The target is a response regulatory domain-containing protein from Bacteria candidate phyla, possibly shown as a single domain.

Target sequence: MKHILLVDDEPELLQMLSSHFADRYTIDTATSSAAAVARFIQRRPDVVFLDVNMPGTSGVHVLKLFQEADPRVPVIMVTANSEIRIADECLKSGAFGWVPKPPRLVYMDHMAAMAMDQRRK

Starting binder: MTEHEAYKELVMIVQQQRNGEISYEEAKKKFDELLERVKRENPAIAEDFEIHYKANKRMIKILHQ

This is the structural model for those sequences.
């Protein structure tokens, strides 16, 4: 069963996303950058959904830490902001893609599947 | 067109462009045609779908550059 890491500072959102994915994937969650990095190292995910804006750190910074640890793991940014500069920075920094907030669950399903498929090819 | 079908097609266009199966210009045309179809056939999802449509058009623009 493939493994997803969900990183967001909103516990209620993480609970909803975990419930959505749990019948098809194993799920780890993190509400801080430190927890996110620790979980990534402890059990390498097949895909990461990473919030851009968490208190105390930039999600773009966490993206770069994940890439240093394993650049083969696709990271999909989740952002409340669809502005050009944020999208540009994420993609130029090596993010696989991004999901605008509020996220559509069906869109996240297809993004995860595409990211996992691209990694194996 | 169901919500599932619409979002599947949206992501598939990005995948096709990233894999070199279709050109950047063809991907743009497919995105525009898809949005028009969603607005016509499933207006209930059109507002949120358009947000994702814009995100994906921006994504392929950056990947094309």
């Amino acid at each position: 069963m493939k493994h997803i890491l969900l990183v967001d500072d909103e516990p209620e959102l993480l609970q909803m996303l975990s419930s959505h994915f749990a019948d098809r994937y194993t799920i780890d969650t993190a509400t801080s950058s430190a927890a996110a990095v620790a979980r990534f190292i402890q059990r390498r995910p097949d895909v990461v959904f990473l919030d851009v804006n968490m208190p105390g750190t930039s999600g773009v910074h966490v993206l770069k830490l994940f890439q240093e640890a394993d650049p083969r793991v696709p990271v999909i940014m989740v952002t409340a902001n669809s502005e050009i500069r944020i999208a540009d920075e994420c993609l130029k920094s090596g993010a696989f893609g991004w999901v605008p907030k509020p996220p559509r669950l069906v869109y996240m399903d297809h993004m995860a599947a595409m990211a996992m498929d691209q990694r194996r090819k | 067109m169901t919500e599932h079908e619409a979002y599947k097609e949206l992501v598939m266009i990005v995948q096709q462009q990233r894999n070199g199966e279709i050109s950047y210009e063809e991907a743009k045309k497919k995105f525009d045609e898809l949005l028009e179809r969603v607005k016509r056939e499933n207006p209930a999802i059109a507002e949120d779908f358009e947000i994702h449509y814009k995100a994906n058009k921006r994504m392929i623009k950056i990947l094309h550059q």

Nothing here was measured: all structures and outcomes come from computational prediction.

## Step 1

What happens when the binder changes K to T at position 8 and I to E at position 62?

Result: The modelled interface deteriorates, so the starting design remains the incumbent. On binder helix 1, T8 meets target M114 where K8 met H110. On helix 3, I62 lay against target D88 and L91, whereas E62 only grazes I84 and R85. The binder shifts, and its E3 loses a salt bridge to target R104. Negative charge may be unwelcome near D88, though either change could contribute.

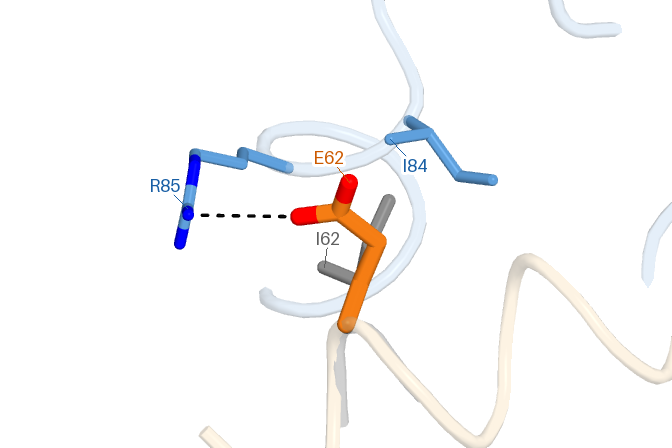
I to E at position 62 near target I84 and R85, with the old binder overlaid on the new pose (old side chain gray, new orange, target residues blue). Only one of the repeated predictions is pictured each time, with dashes for its possible hydrogen bonds; only those that persist from model to model count as bonds in the text.

## Step 2

How does the binder fare with Y to L at position 7, L to I at position 10 and R to A at position 58?

Result: It is strongly disfavored by the calculation, which finds no reliable placement for it. Y7 had rested against target R104, V106 and Y107, while R58 touched I84 and paired with D88. L10 hardly reached the target. Losing an aromatic ring and a salt bridge together may remove support from both contacting helices.

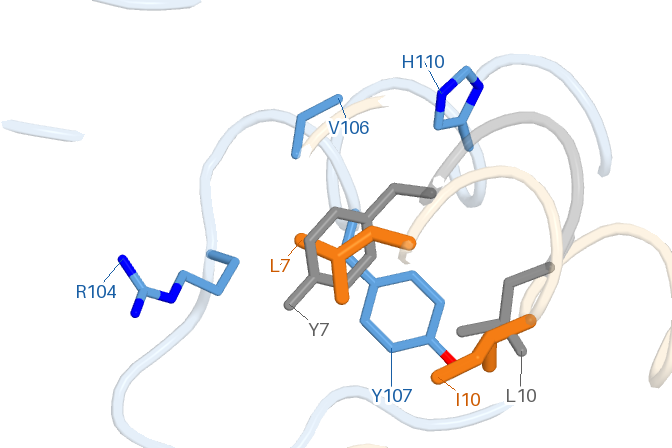
Y to L at position 7 and L to I at position 10, with target R104, V106, Y107 and H110.

## Step 3

What follows from Q to N at position 15, Y to K at position 53 and M to I at position 59?

Result: Predicted affinity is lower. The shorter N15 still touches target M114 but lacks Q15's hydrogen bond to D117. I59 retains methionine's neighbors, target L91, G97 and W98, and position 53 has no lasting contact either way. Binder D48 also loses its salt bridge to target R104. The missing polar links may explain the decline.

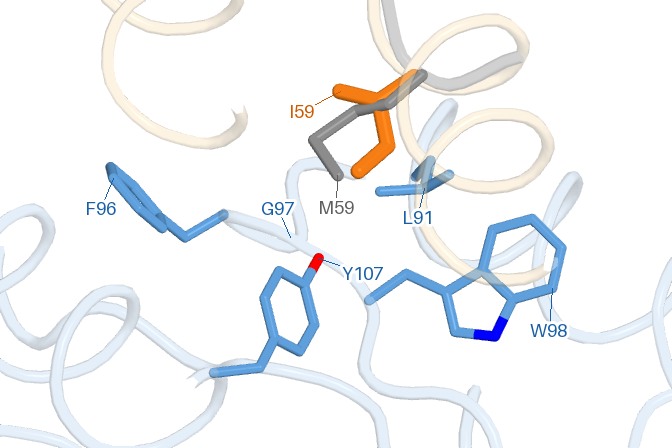
M to I at position 59, with target L91, F96, G97, W98 and Y107.

## Step 4

What does H to G at position 4 do?

Result: The score is essentially unchanged, and the incumbent stays. H4 lay against target V106 and H110, which glycine scarcely reaches. The histidine's contacts apparently contribute little.

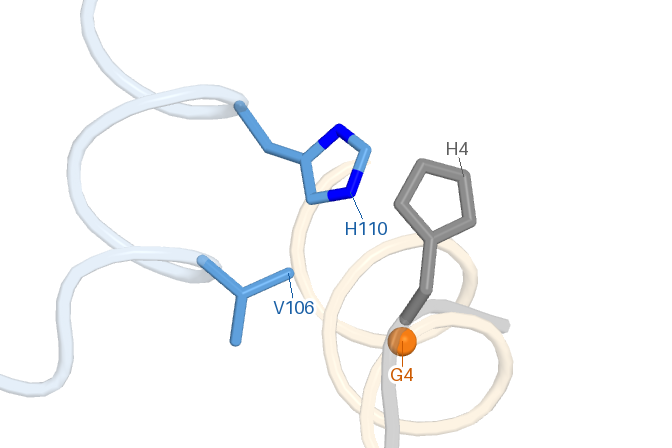
H to G at position 4, beside target V106 and H110.

## Step 5

How does helix 3 respond to A to L at position 55 and M to V at position 59?

Result: The modelled interaction gets weaker. L55 touches target W98 and P100, as alanine did. V59 keeps L91 and W98 but no longer reaches G97, and binder N56 stops nestling against target Y107. Valine may be too short for its site, or leucine too bulky for its own.

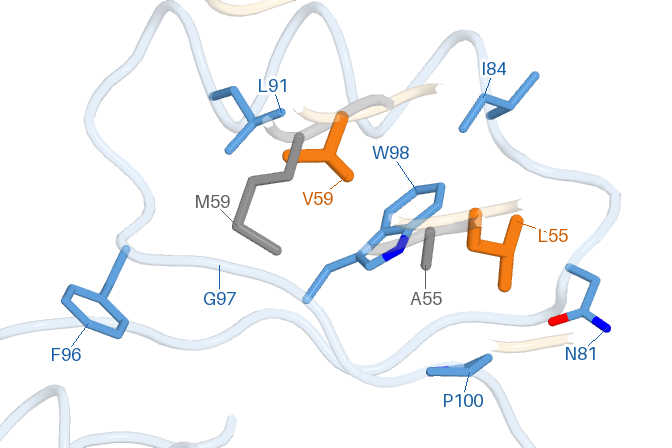
M to V at position 59 and A to L at position 55, with target residues including L91, G97, W98 and P100.

## Step 6

What comes of Q to S at position 15 with A to V at position 55?

Result: The modelled interface improves, and this design becomes the incumbent. S15 keeps the contact with target M114 and hydrogen-bonds to Q118 instead of D117. Binder R18 gains a bond to Q118 too. V55 presents more nonpolar surface than alanine to target W98 and P100. Either the rearranged bonds or a snugger fit could be responsible.

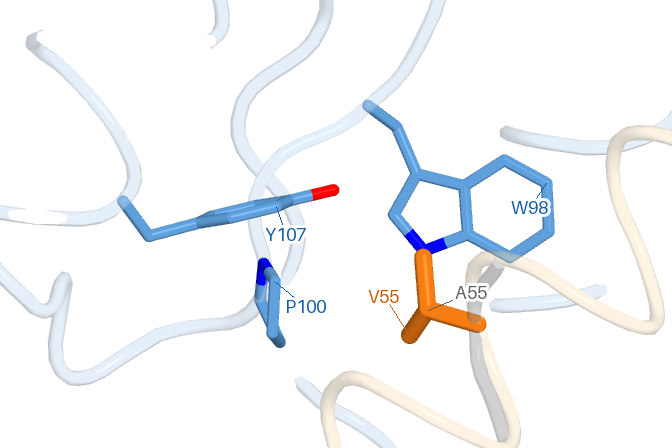
A to V at position 55, with target W98, P100 and Y107.

## Step 7

What is the effect of R to E at position 18 and D to E at position 48?

Result: Predicted affinity is much lower. R18 lay against target F96 and hydrogen-bonded to its backbone and to Q118. E18, whose carboxylate cannot donate such bonds, merely brushes Q118. Since E48 preserves the salt bridge with target R104, position 18 is the likelier cause.

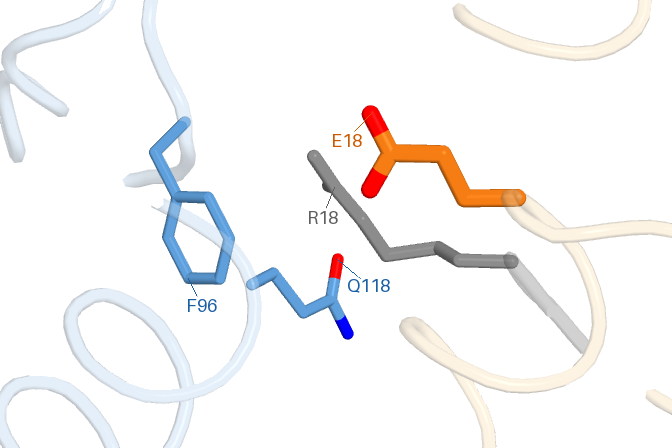
R to E at position 18, near target F96 and Q118.

## Step 8

How does H to D at position 4 compare with the incumbent?

Result: It is superior by the score and is carried forward. In the incumbent, H4 only skimmed target V106 and H110. D4 settles against V106 and hydrogen-bonds to H110. Glycine made no difference here earlier, so the benefit probably comes from adding a short polar partner for H110 rather than from removing histidine.

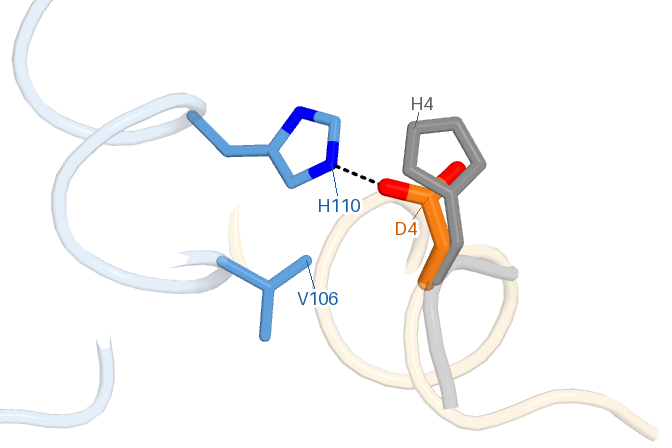
H to D at position 4, beside target V106 and H110.

## Step 9

What happens with I to V at position 62?

Result: The calculation rates the two about equally, and I62 is retained. Both side chains contact target D88, L91 and K92, suggesting that isoleucine's extra carbon adds little.

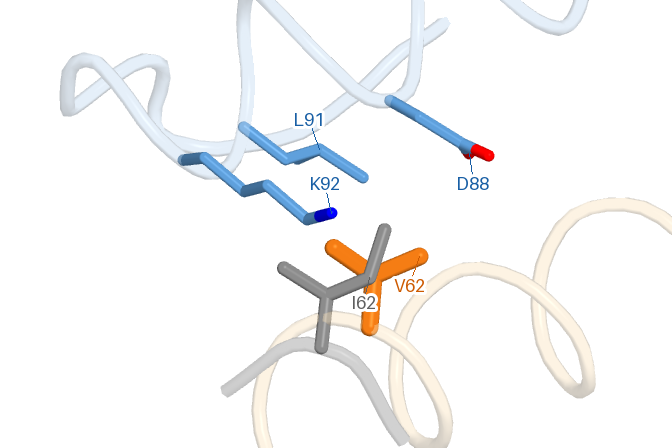
I to V at position 62, with target D88, L91 and K92.

## Step 10

What results from S to F at position 15, R to A at position 18 and R to W at position 58?

Result: The modelled interface deteriorates sharply. F15 reaches target F96, M111 and M114 but gives up serine's bond to Q118. A18 retains none of arginine's contacts. W58 lies against target I84, A87 and D88, without the salt bridge to D88. The added nonpolar contact seems a poor substitute for these polar links.

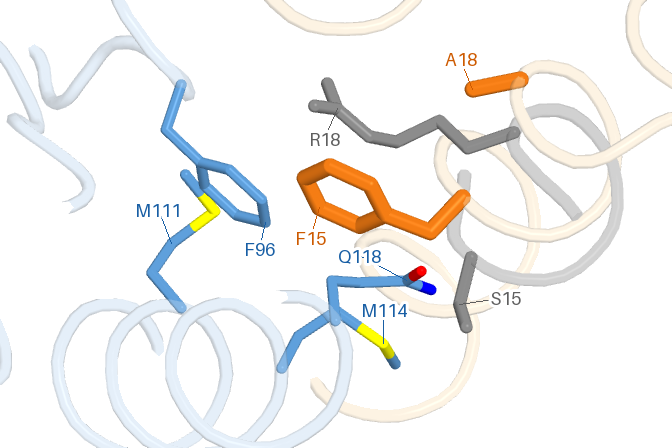
S to F at position 15 and R to A at position 18, with target F96, M111, M114 and Q118.

## Step 11

How does the binder do with V to F at position 14, N to Q at position 19 and I to L at position 62?

Result: The calculation favors this design, making it the incumbent. F14 meets target F96, whereas V14 touched M114. The longer Q19 keeps the hydrogen bond to target Q118 and now also rests against it. L62 holds target D88 and L91 but not K92, and binder L63 joins it at L91.

Binder D4 trades its contact with target V106 for a backbone hydrogen bond with H110, while binder R18 loses its bond to Q118. Better coverage of the hydrophobic F96 and L91 may outweigh the losses, although no single change can be credited.

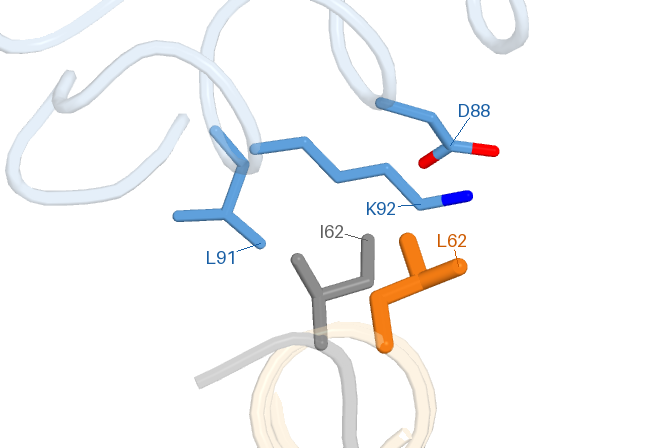
I to L at position 62, with target D88, L91 and K92.

## Step 12

What follows from N to G at position 56 and L to Y at position 62?

Result: The modelled interaction gets much weaker. G56 cannot supply asparagine's hydrogen bond to target Y107, and glycine tends to loosen a helix. Y62 touches target L91 and K92 but leaves D88, while binder L63 loses L91. The missing bond and the bulky ring are both plausible causes.

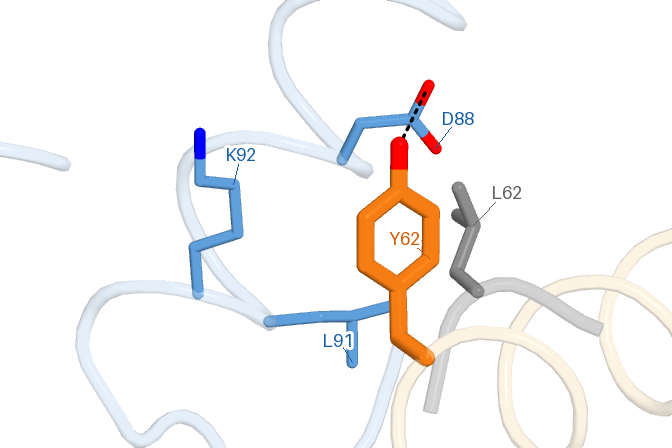
L to Y at position 62, with target D88, L91 and K92.

## Step 13

What is the effect of R to L at position 18, H to L at position 52 and M to F at position 59?

Result: The design is far inferior by the score, and its position on the target is uncertain. Leucine cannot reproduce R18's bond to the backbone of target F96. H52 had touched target P100, R104 and Y107, and the flexible M59 fitted against L91, G97 and W98. A rigid ring may not fit there, but the cause is unresolved.

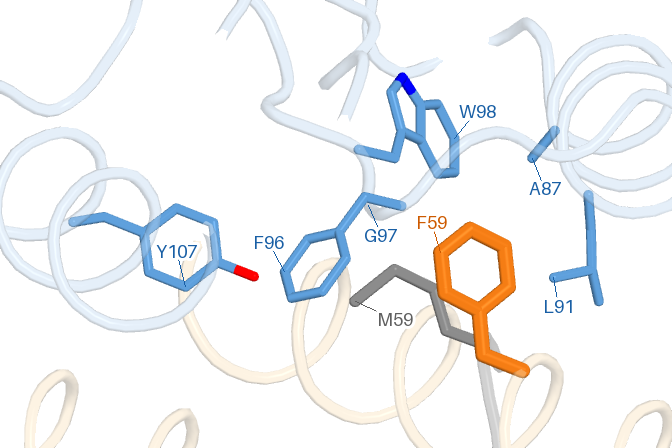
M to F at position 59, with target residues including L91, F96, G97 and W98.

## Step 14

What comes of Q to D at position 19, R to Q at position 58 and L to F at position 63?

Result: The calculation disfavors the combination. D19 still hydrogen-bonds to target Q118 but no longer lies against it. Neutral Q58 touches target I84 and W98 without a salt bridge to D88. F63 keeps target L91, but binder M59 loses it. The lost charge pair is one likely contributor.

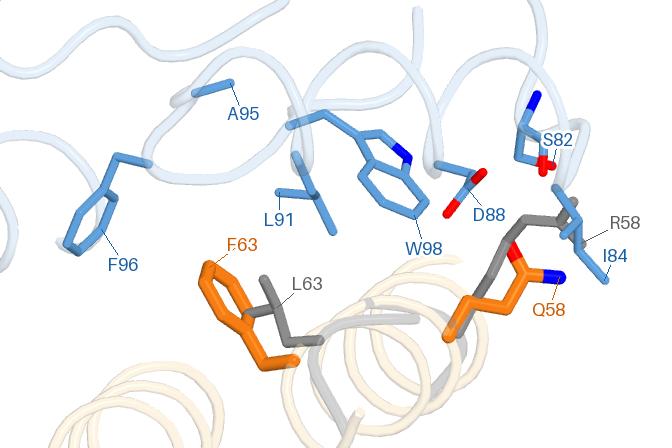
R to Q at position 58 and L to F at position 63, with target residues including I84, D88, L91 and W98.

## Step 15

What happens with Y to L at position 7, Q to H at position 19 and N to I at position 56?

Result: Predicted affinity is markedly lower. Y7 sat against target V106 and Y107, which L7 hardly reaches. I56 touches Y107 but cannot hydrogen-bond to it. H19 preserves glutamine's contacts with target Q118, so the reduced hold around Y107 is the more probable explanation.

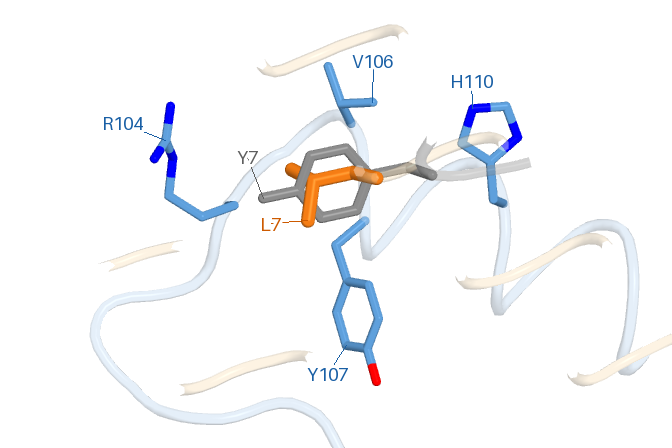
Y to L at position 7, with target R104, V106, Y107 and H110.

## Step 16

How does the binder respond to K to L at position 8, L to F at position 10 and L to F at position 63?

Result: The modelled interface deteriorates greatly, leaving no dependable binding arrangement. K8 had touched target H110, L10 had only brushed Y107, and L63 had rested on L91. Larger rings might crowd the binder's helices, but these contacts do not explain so large an effect.

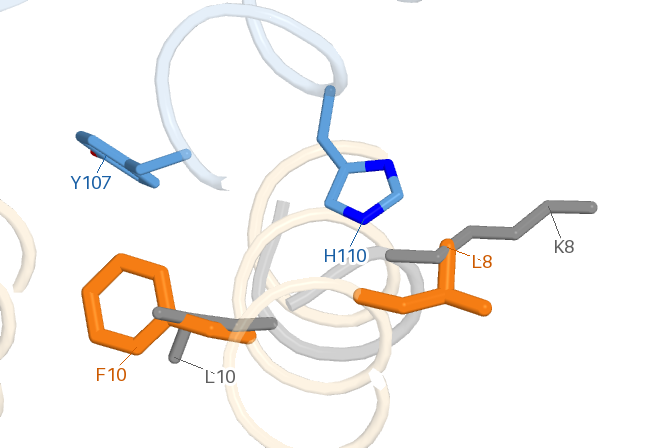
K to L at position 8 and L to F at position 10, near target Y107 and H110.

## Step 17

What results from E to W at position 3, M to E at position 12 and Q to H at position 19?

Result: The modelled interaction gets weaker. W3 lies against target R104 but loses glutamate's salt bridge to it and the contact with V106. Position 12 scarcely reaches target M114 either way. H19 now meets target R120 instead of Q118. Losing polar links at both ends of helix 1 may account for the outcome.

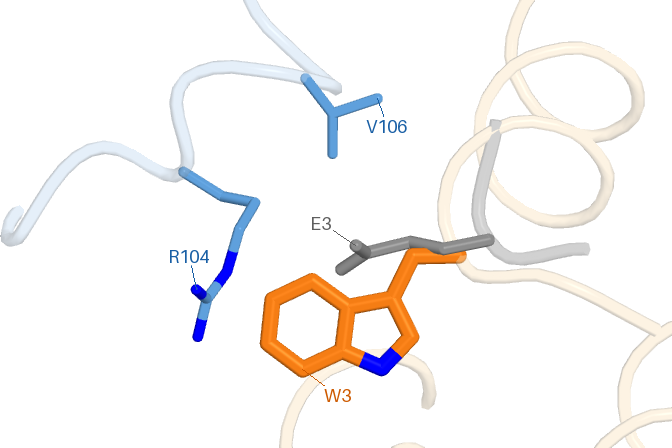
E to W at position 3, with target R104 and V106.

## What this target wants

The best design is the incumbent from step 11, far superior to the start by the score and with a confidently predicted interface. It carries H to D at position 4, V to F at position 14, Q to S at position 15, N to Q at position 19, A to V at position 55 and I to L at position 62.

Final binder: MTEDEAYKELVMIFSQQRQGEISYEEAKKKFDELLERVKRENPAIAEDFEIHYKVNKRMIKLLHQ

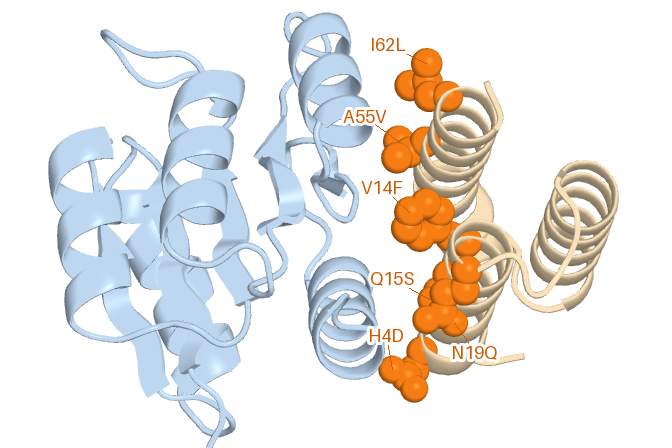
The final complex, with the target pale blue, the binder pale orange and side chains that differ from the start as orange spheres.

On helix 1, the predictions favor acidic residues at position 3 for target R104 and at position 4 for H110. Aromatic Y7 covers target V106 and Y107, while the untested V11 sits among Y107, H110, M111 and M114. Target F96 is met by aromatic F14 and by R18, which bonds to its backbone. Small polar S15 and longer Q19 engage target Q118.

On helix 3, the favored design uses D48 to pair with target R104, H52 to cover P100 and Y107, polar N56 to bond to Y107, and positive R58 to pair with D88. The target's hydrophobic patch of L91, W98 and P100 takes compact V55, flexible M59 and medium-sized aliphatic residues at positions 62 and 63.

The predictions disfavor replacing binder Y7, R18, N56, R58 or M59, placing glutamate or tyrosine at position 62, and trading salt bridges or hydrogen bonds for bulk. These cautions come from combined changes. The only gain traced to a single change is aspartate at position 4.